Target, the carrier domain-containing protein from Orrella dioscoreae: MIRSDLSASQVQQEVRALFAQMLGLPPEHINETEPLSDYGINSVDMIDAAVKLEARFGIQFDPQTLRDLSCRGFADSIRAAGVGA

Starting binder: PSLQDVEDLLGDIEAILTEDRKKKFYPAVRYFRRQLRKDPSADTIELAYNLFAEYYAWVLANQ

Folding the sequences together gives this model.
């Protein structure tokens, strides 16, 4: 499914909101380029989030994207995999 | 790392997990087993190993 009306900013906001909910933080407290592990997220939680994002955006991540542990990293991968056709 | 190294690591993690933590662990294992069936390359094996090794360290630190 292609979401041609989504912007890079909208994808970033949704990614940050997911991790904010997971961490119990306001979204504005998450630095989008900082490794999410600095907020105490473990790799199993990261995989869980990745699976949720795949379902939300109708995409499949390259598993290697899981090495980039920031909100921006996830958002960039989502844009590259299926946003803007 | 080898596929056997990944399986040994997964067993070591499972042996110390609480039931609550198994709820996310088993789906994550299932995800990576599916990826390994699709692509059993050294890169995919190494990724799985590194991610689960990081989780193991986290579990030990957060017992």
């Amino acid at each position: 499914m292609i979401r041609s009306d989504l912007s890079a900013s909208q994808v970033q906001q949704e990614v940050r909101a997911l991790f904010a909910q997971m961490l119990g933080l306001p979204p504005e407290h998450i630095n989008e380029t900082e490794p999410l592990s600095d907020y105490g997220i473990n790799s199993v939680d990261m995989i869980d989030a990745a699976v949720k994002l795949e379902a939300r955006f109708g995409i499949q991540f390259d598993p290697q994207t899981l090495r980039d542990l920031s909100c921006r990293g996830f958002a960039d991968s989502i844009r590259a995999a299926g946003v803007g056709a | 790392p080898s596929l056997q190294d990944v399986e040994d690591l997964l067993g070591d993690i499972e042996a110390i997990l609480t039931e609550d933590r198994k709820k996310k662990f088993y789906p994550a294992v299932r995800y990576f087993r599916r990826q390994l069936r699709k692509d059993p390359s050294a890169d995919t094996i190494e990724l799985a190993y590194n991610l689960f090794a990081e989780y193991y360290a986290w579990v030990l630190a957060n017992q």

Every structure and outcome here comes from computational prediction, and no binding has been measured.

## Mutant 1: position 47

Lysine in place of the binder's Leu47 is predicted to destabilize the complex, so the starting design remains the parent. Leucine, on the binder's third helix, rests against the target's Pro63, Gln64 and Arg67. Lysine keeps only Gln64 and forms a salt bridge with the target's Asp62. New polar contacts appear elsewhere, while the binder's Phe32 loses the target's Leu66. The lost nonpolar packing probably outweighs these gains.

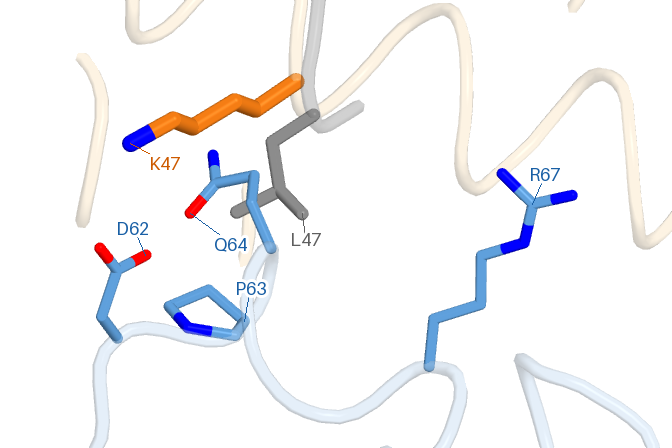
Lysine in place of Leu47 near the target's Asp62, Pro63, Gln64 and Arg67, with the old side chain in gray, the new one in orange and target residues in blue. Here and below, any dashes link polar atoms that lie close in one sampled model; only those that persist from model to model count as bonds in the text.

## Mutant 2: position 27

With lysine in place of the binder's Pro27, the complex is predicted to be more stable, and this mutant becomes the parent. Neither residue touches the target consistently, and the binder's Phe32 loses the target's Leu66, so the contacts do not explain the gain. Proline lacks the backbone NH used in helical hydrogen bonding, and removing it may steady the second helix.

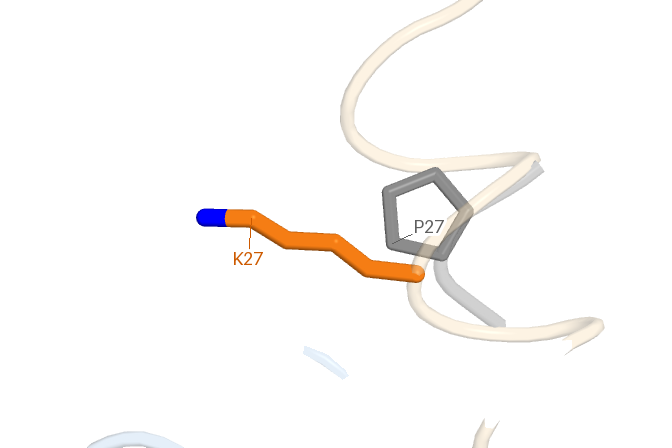
Lysine in place of Pro27, with no target residue near enough to draw.

## Mutant 3: position 33

Tyrosine in place of the binder's Arg33 leaves predicted stability essentially unchanged, and the parent stays. Neither side chain at this second-helix position makes lasting contact with the target, which may be why trading a charge for a ring matters little. The binder's Tyr31 loses contact with the target's Leu66 at no evident cost.

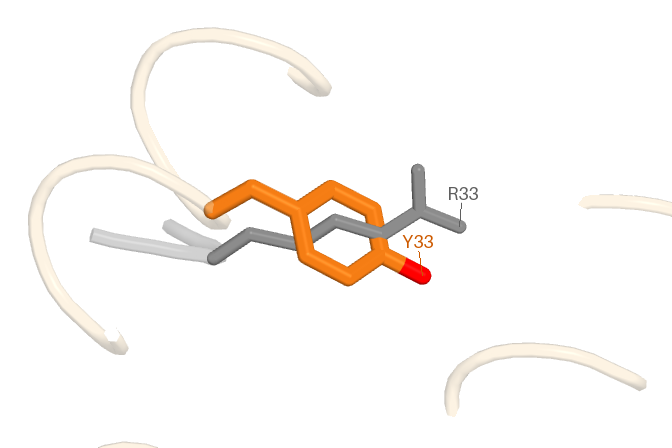
Tyrosine in place of Arg33, with no target residue within drawing range.

## Mutant 4: position 50

Methionine in place of the binder's Asn50 is predicted to be neutral and is not kept. Asparagine, on the third helix, only grazes the target's Arg67, while the longer methionine lies against it. Arginine is flexible and usually well exposed to water, so covering part of it may be worth little.

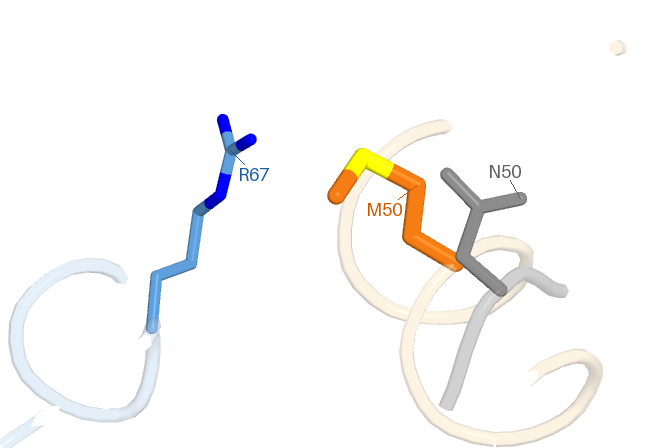
Methionine in place of Asn50, beside the target's Arg67.

## Mutant 5: position 55

Lysine in place of the binder's Tyr55 is predicted to destabilize the complex severely, and the parent stands. Tyrosine, on the third helix, lies against the target's Asn42 and Val44, where a loop leads into a helix. With lysine, the binder has no reliably predicted placement, so new contacts cannot be described. A flexible, charged chain is probably a poor substitute for the ring's broad surface.

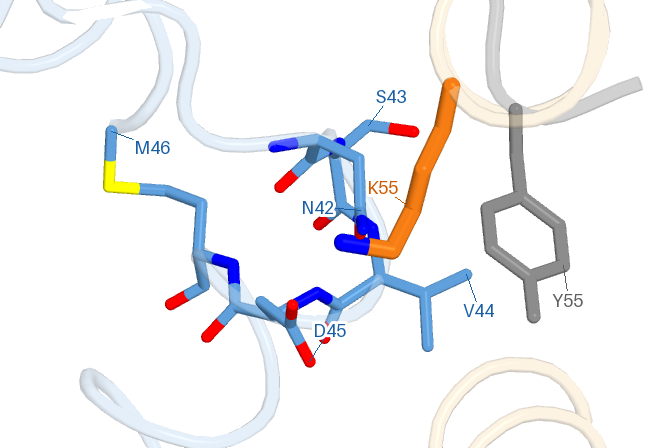
Lysine in place of Tyr55, overlaid on the parent's pose, with the target's Asn42, Ser43, Val44, Asp45 and Met46.

## Mutant 6: position 50

Threonine in place of the binder's Asn50 makes no appreciable difference to predicted stability, so the parent is retained. The faint contact with the target's Arg67 disappears. Since methionine's fuller contact was also neutral, this position seems to contribute little to the interface.

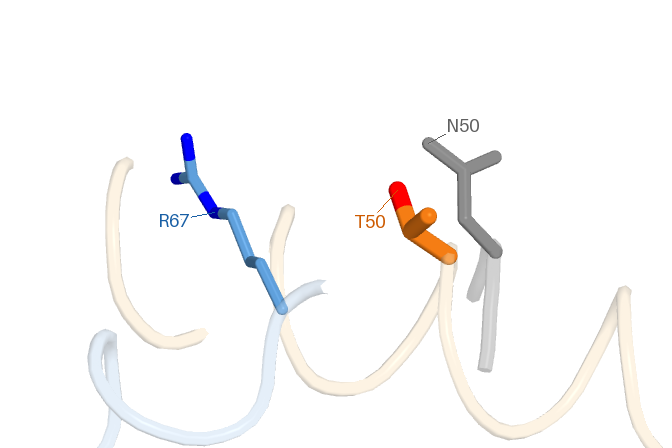
Threonine in place of Asn50, shown with the target's Arg67.

## Mutant 7: position 43

Predicted stability holds about level with glutamate in place of the binder's Asp43, and the edit is set aside. Both acids, early in the third helix, just brush the target's Gln64. The extra methylene preserves the charge and finds no new partner.

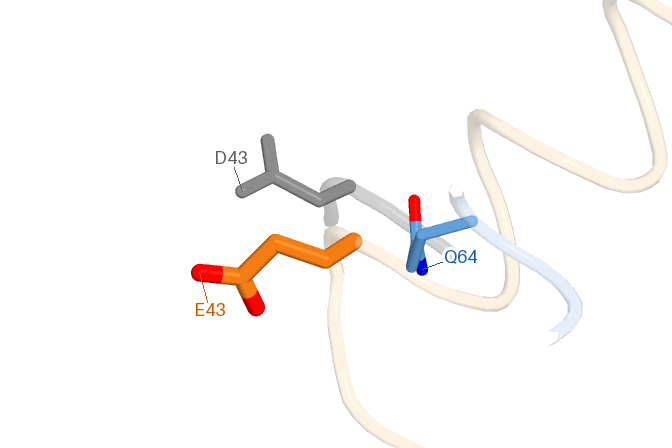
Glutamate in place of Asp43, near the target's Gln64.

## Mutant 8: position 55

Arginine in place of the binder's Tyr55 is predicted to destabilize the complex greatly, leaving the parent as it is. Tyrosine covers the target's Asn42 and Val44, whereas the arginine mutant, like the lysine one, cannot be positioned on the target with confidence. Arginine's flat, charged tip apparently cannot stand in for an aromatic ring beside the nonpolar valine.

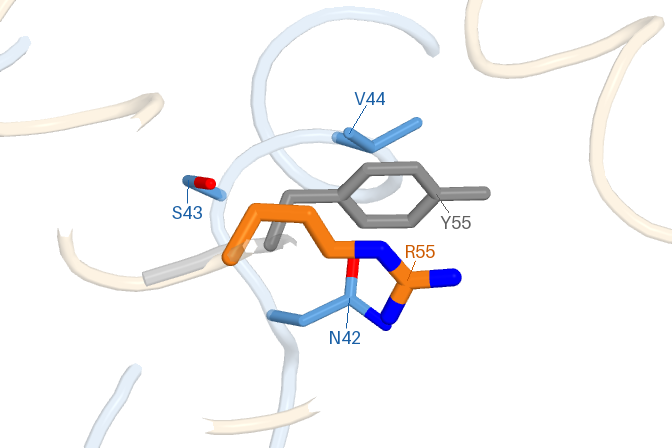
Arginine in place of Tyr55, with the target's Asn42, Ser43 and Val44.

## Mutant 9: position 47

Glutamine in place of the binder's Leu47 is predicted to destabilize the complex and is dropped. It preserves leucine's contacts in the parent, with the target's Pro63 and Gln64, and adds a hydrogen bond to the Pro63 backbone. As with lysine, a new polar interaction comes with a poorer result. Taking the amide out of water may cost more than the bond returns.

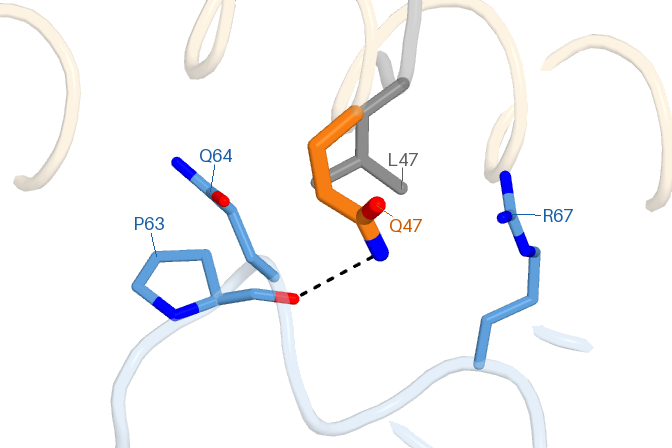
Glutamine in place of Leu47, among the target's Pro63, Gln64 and Arg67.

## Mutant 10: position 58

Tyrosine in place of the binder's Trp58 has little effect on predicted stability, and the parent carries on. Both rings, late in the third helix, rest against Asn42 in a target loop. The smaller ring seems sufficient for this contact.

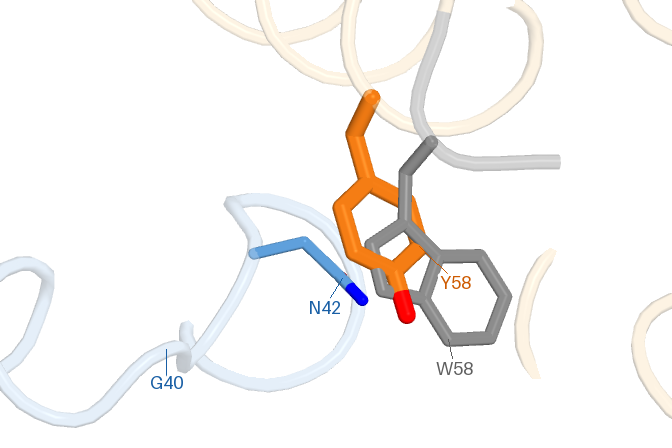
Tyrosine in place of Trp58, near the target's Gly40 and Asn42.

## Mutant 11: position 47

For tyrosine in place of the binder's Leu47, the prediction is a less stable complex, so the edit is not adopted. Tyrosine keeps the target's Pro63 and exchanges Gln64 for Leu66. The binder's Lys27 also reaches the target's Asp48 and Val51, and the binder's Leu51 meets the target's Ile47. These gains leave the outcome unexplained, though the lysine, glutamine and tyrosine results together suggest that the site suits a compact, wholly nonpolar side chain.

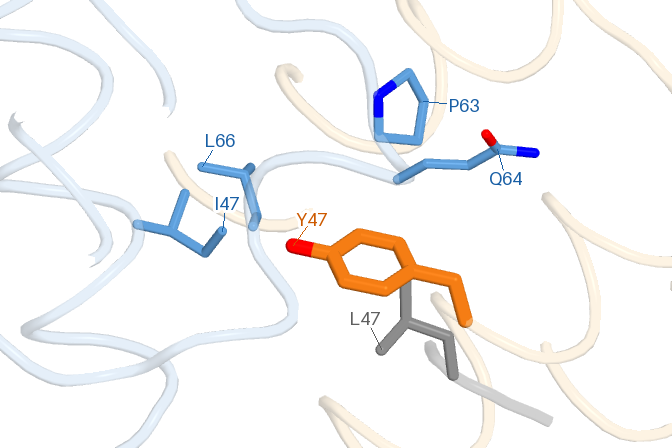
Tyrosine in place of Leu47, with the target's Ile47, Pro63, Gln64 and Leu66.

## Mutant 12: position 31

Phenylalanine in place of the binder's Tyr31 is predicted to stabilize the complex, making this mutant the new parent. The ring, on the second helix, keeps the target's Ile47, Val51 and Leu66 and trades Pro63 for Glu54. The binder settles into a different position, in which its Lys27 and Arg34 form salt bridges with the target's Asp48 and Glu54, respectively. Its Phe32 regains the target's Leu66, while its Leu47 leaves the target's Pro63 and Gln64. Removing the hydroxyl plausibly suits this largely nonpolar patch, although the benefit cannot be separated from the rearrangement.

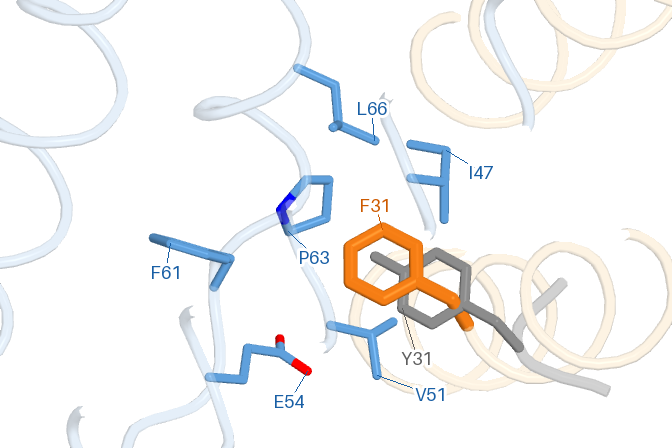
Phenylalanine in place of Tyr31, among the target's Ile47, Val51, Glu54, Phe61, Pro63 and Leu66.

## Mutant 13: position 55

A large predicted destabilization follows from proline in place of the binder's Tyr55, and the parent is kept. Proline touches the target's Ser43 and Val44 but not Asn42. Despite a few gains elsewhere, the binder's Ala28, Phe31 and Trp58 lose the target's Val44, Leu66 and Asn42, respectively. Proline may distort the helix, but lysine and arginine suit helices and also fare poorly, so loss of the tyrosine ring is the likelier shared cause.

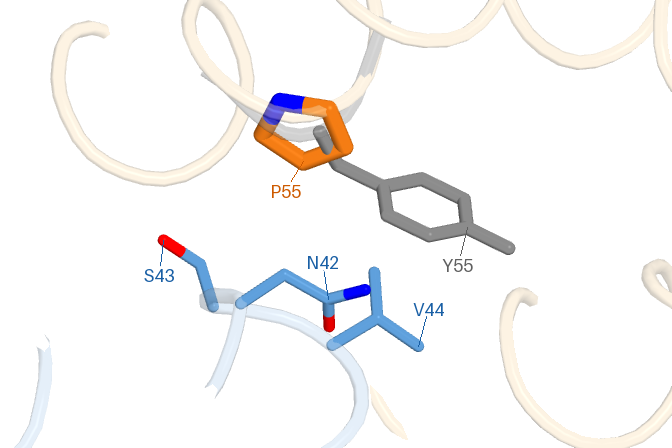
Proline in place of Tyr55, next to the target's Asn42, Ser43 and Val44.

## Mutant 14: position 38

Arginine in place of the binder's Lys38 leaves the complex about as stable in prediction and is not carried forward. From the end of the second helix, both residues hydrogen-bond to the backbone of the target's Phe61. Arginine also leans on the neighboring Asp62, to no clear benefit. Either basic side chain appears able to serve this loop.

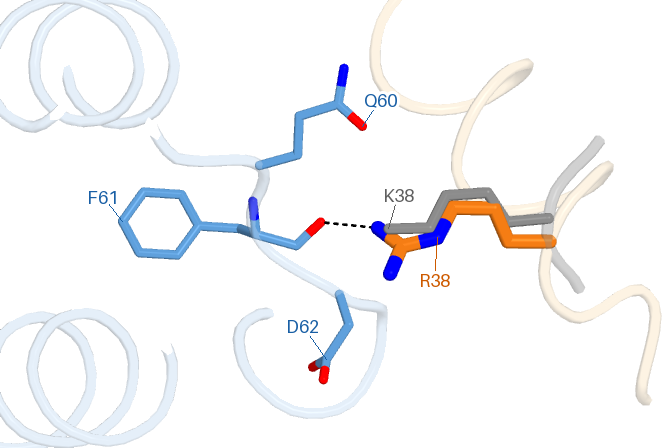
Arginine in place of Lys38, alongside the target's Gln60, Phe61 and Asp62.

## Mutant 15: position 31

Leucine in place of the binder's Phe31 is predicted to destabilize the complex sharply, so phenylalanine stays. The ring spans the target's Ile47, Val51, Glu54 and Leu66, but leucine reaches only Ile47. The binder's Arg34 also loses the target's Gln60, and its Lys38 loses the hydrogen bond to the target's Phe61. Nonpolar character alone seems insufficient here without the reach of a ring.

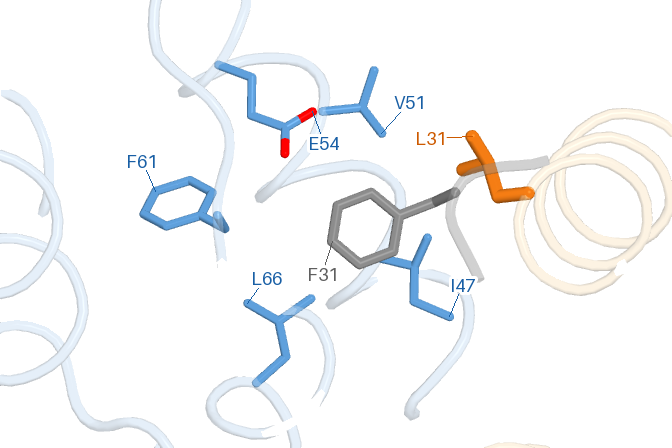
Leucine in place of Phe31, with the target's Ile47, Val51, Glu54, Phe61 and Leu66.

## Mutant 16: position 48

Phenylalanine in place of the binder's Ala48 is predicted to stabilize the complex, and the edit is kept. Alanine, on the third helix, has no persistent contact with the target, while phenylalanine reaches the target's Leu66. The binder's Phe32 meanwhile loses the target's Ile47 and Leu66. The new ring may take over part of that role and cover the leucine more effectively.

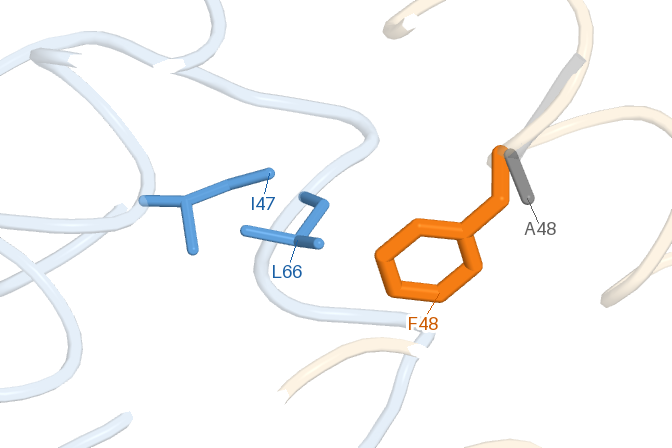
Phenylalanine in place of Ala48, near the target's Ile47 and Leu66.

## The final design

The best design carries lysine in place of Pro27, phenylalanine in place of Tyr31 and phenylalanine in place of Ala48. Its complex is predicted to be far more stable than the starting one, with a confidently modelled interface.

Final binder: PSLQDVEDLLGDIEAILTEDRKKKFYKAVRFFRRQLRKDPSADTIELFYNLFAEYYAWVLANQ

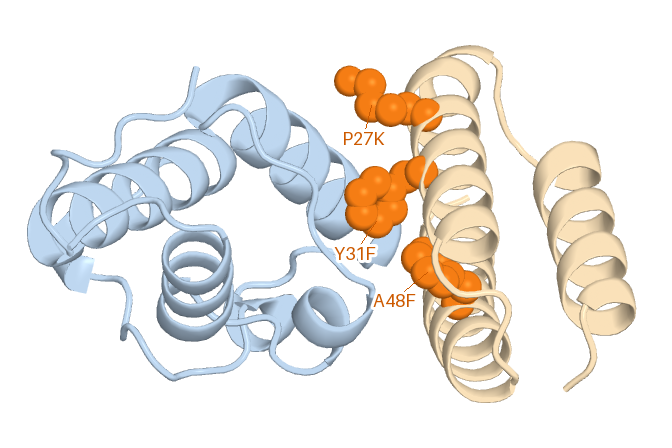
The whole final complex, with the target in pale blue, the binder in pale orange and the side chains that differ from the start as orange spheres.

## What the predictions favor

The predictions favor nonpolar coverage of the target's Val44, Ile47, Val51, Pro63 and Leu66. On the binder, this means phenylalanine at 31 across Ile47, Val51 and Leu66, phenylalanine at 48 against Leu66, and leucine at 47 beside Pro63. Tyrosine is favored at 55, over the target's Asn42 and Val44, while tryptophan or tyrosine serves at 58. The binder's Ala28 and Leu51 also line this surface but remain untested.

Around this core, the binder's Lys24, Lys27, Arg34 and Lys38 pair with the target's Asp45, Asp48, Glu54 and Asp62, respectively, suggesting a preference for basic side chains at the rim. Lysine at 27, however, improves the prediction before its salt bridge appears. Binder positions 33, 43 and 50 tolerate the edits tried.

The predictions argue most strongly against lysine, arginine or proline at binder position 55 and leucine at 31. They also disfavor lysine, glutamine or tyrosine at 47, even when the edit adds a salt bridge or hydrogen bond.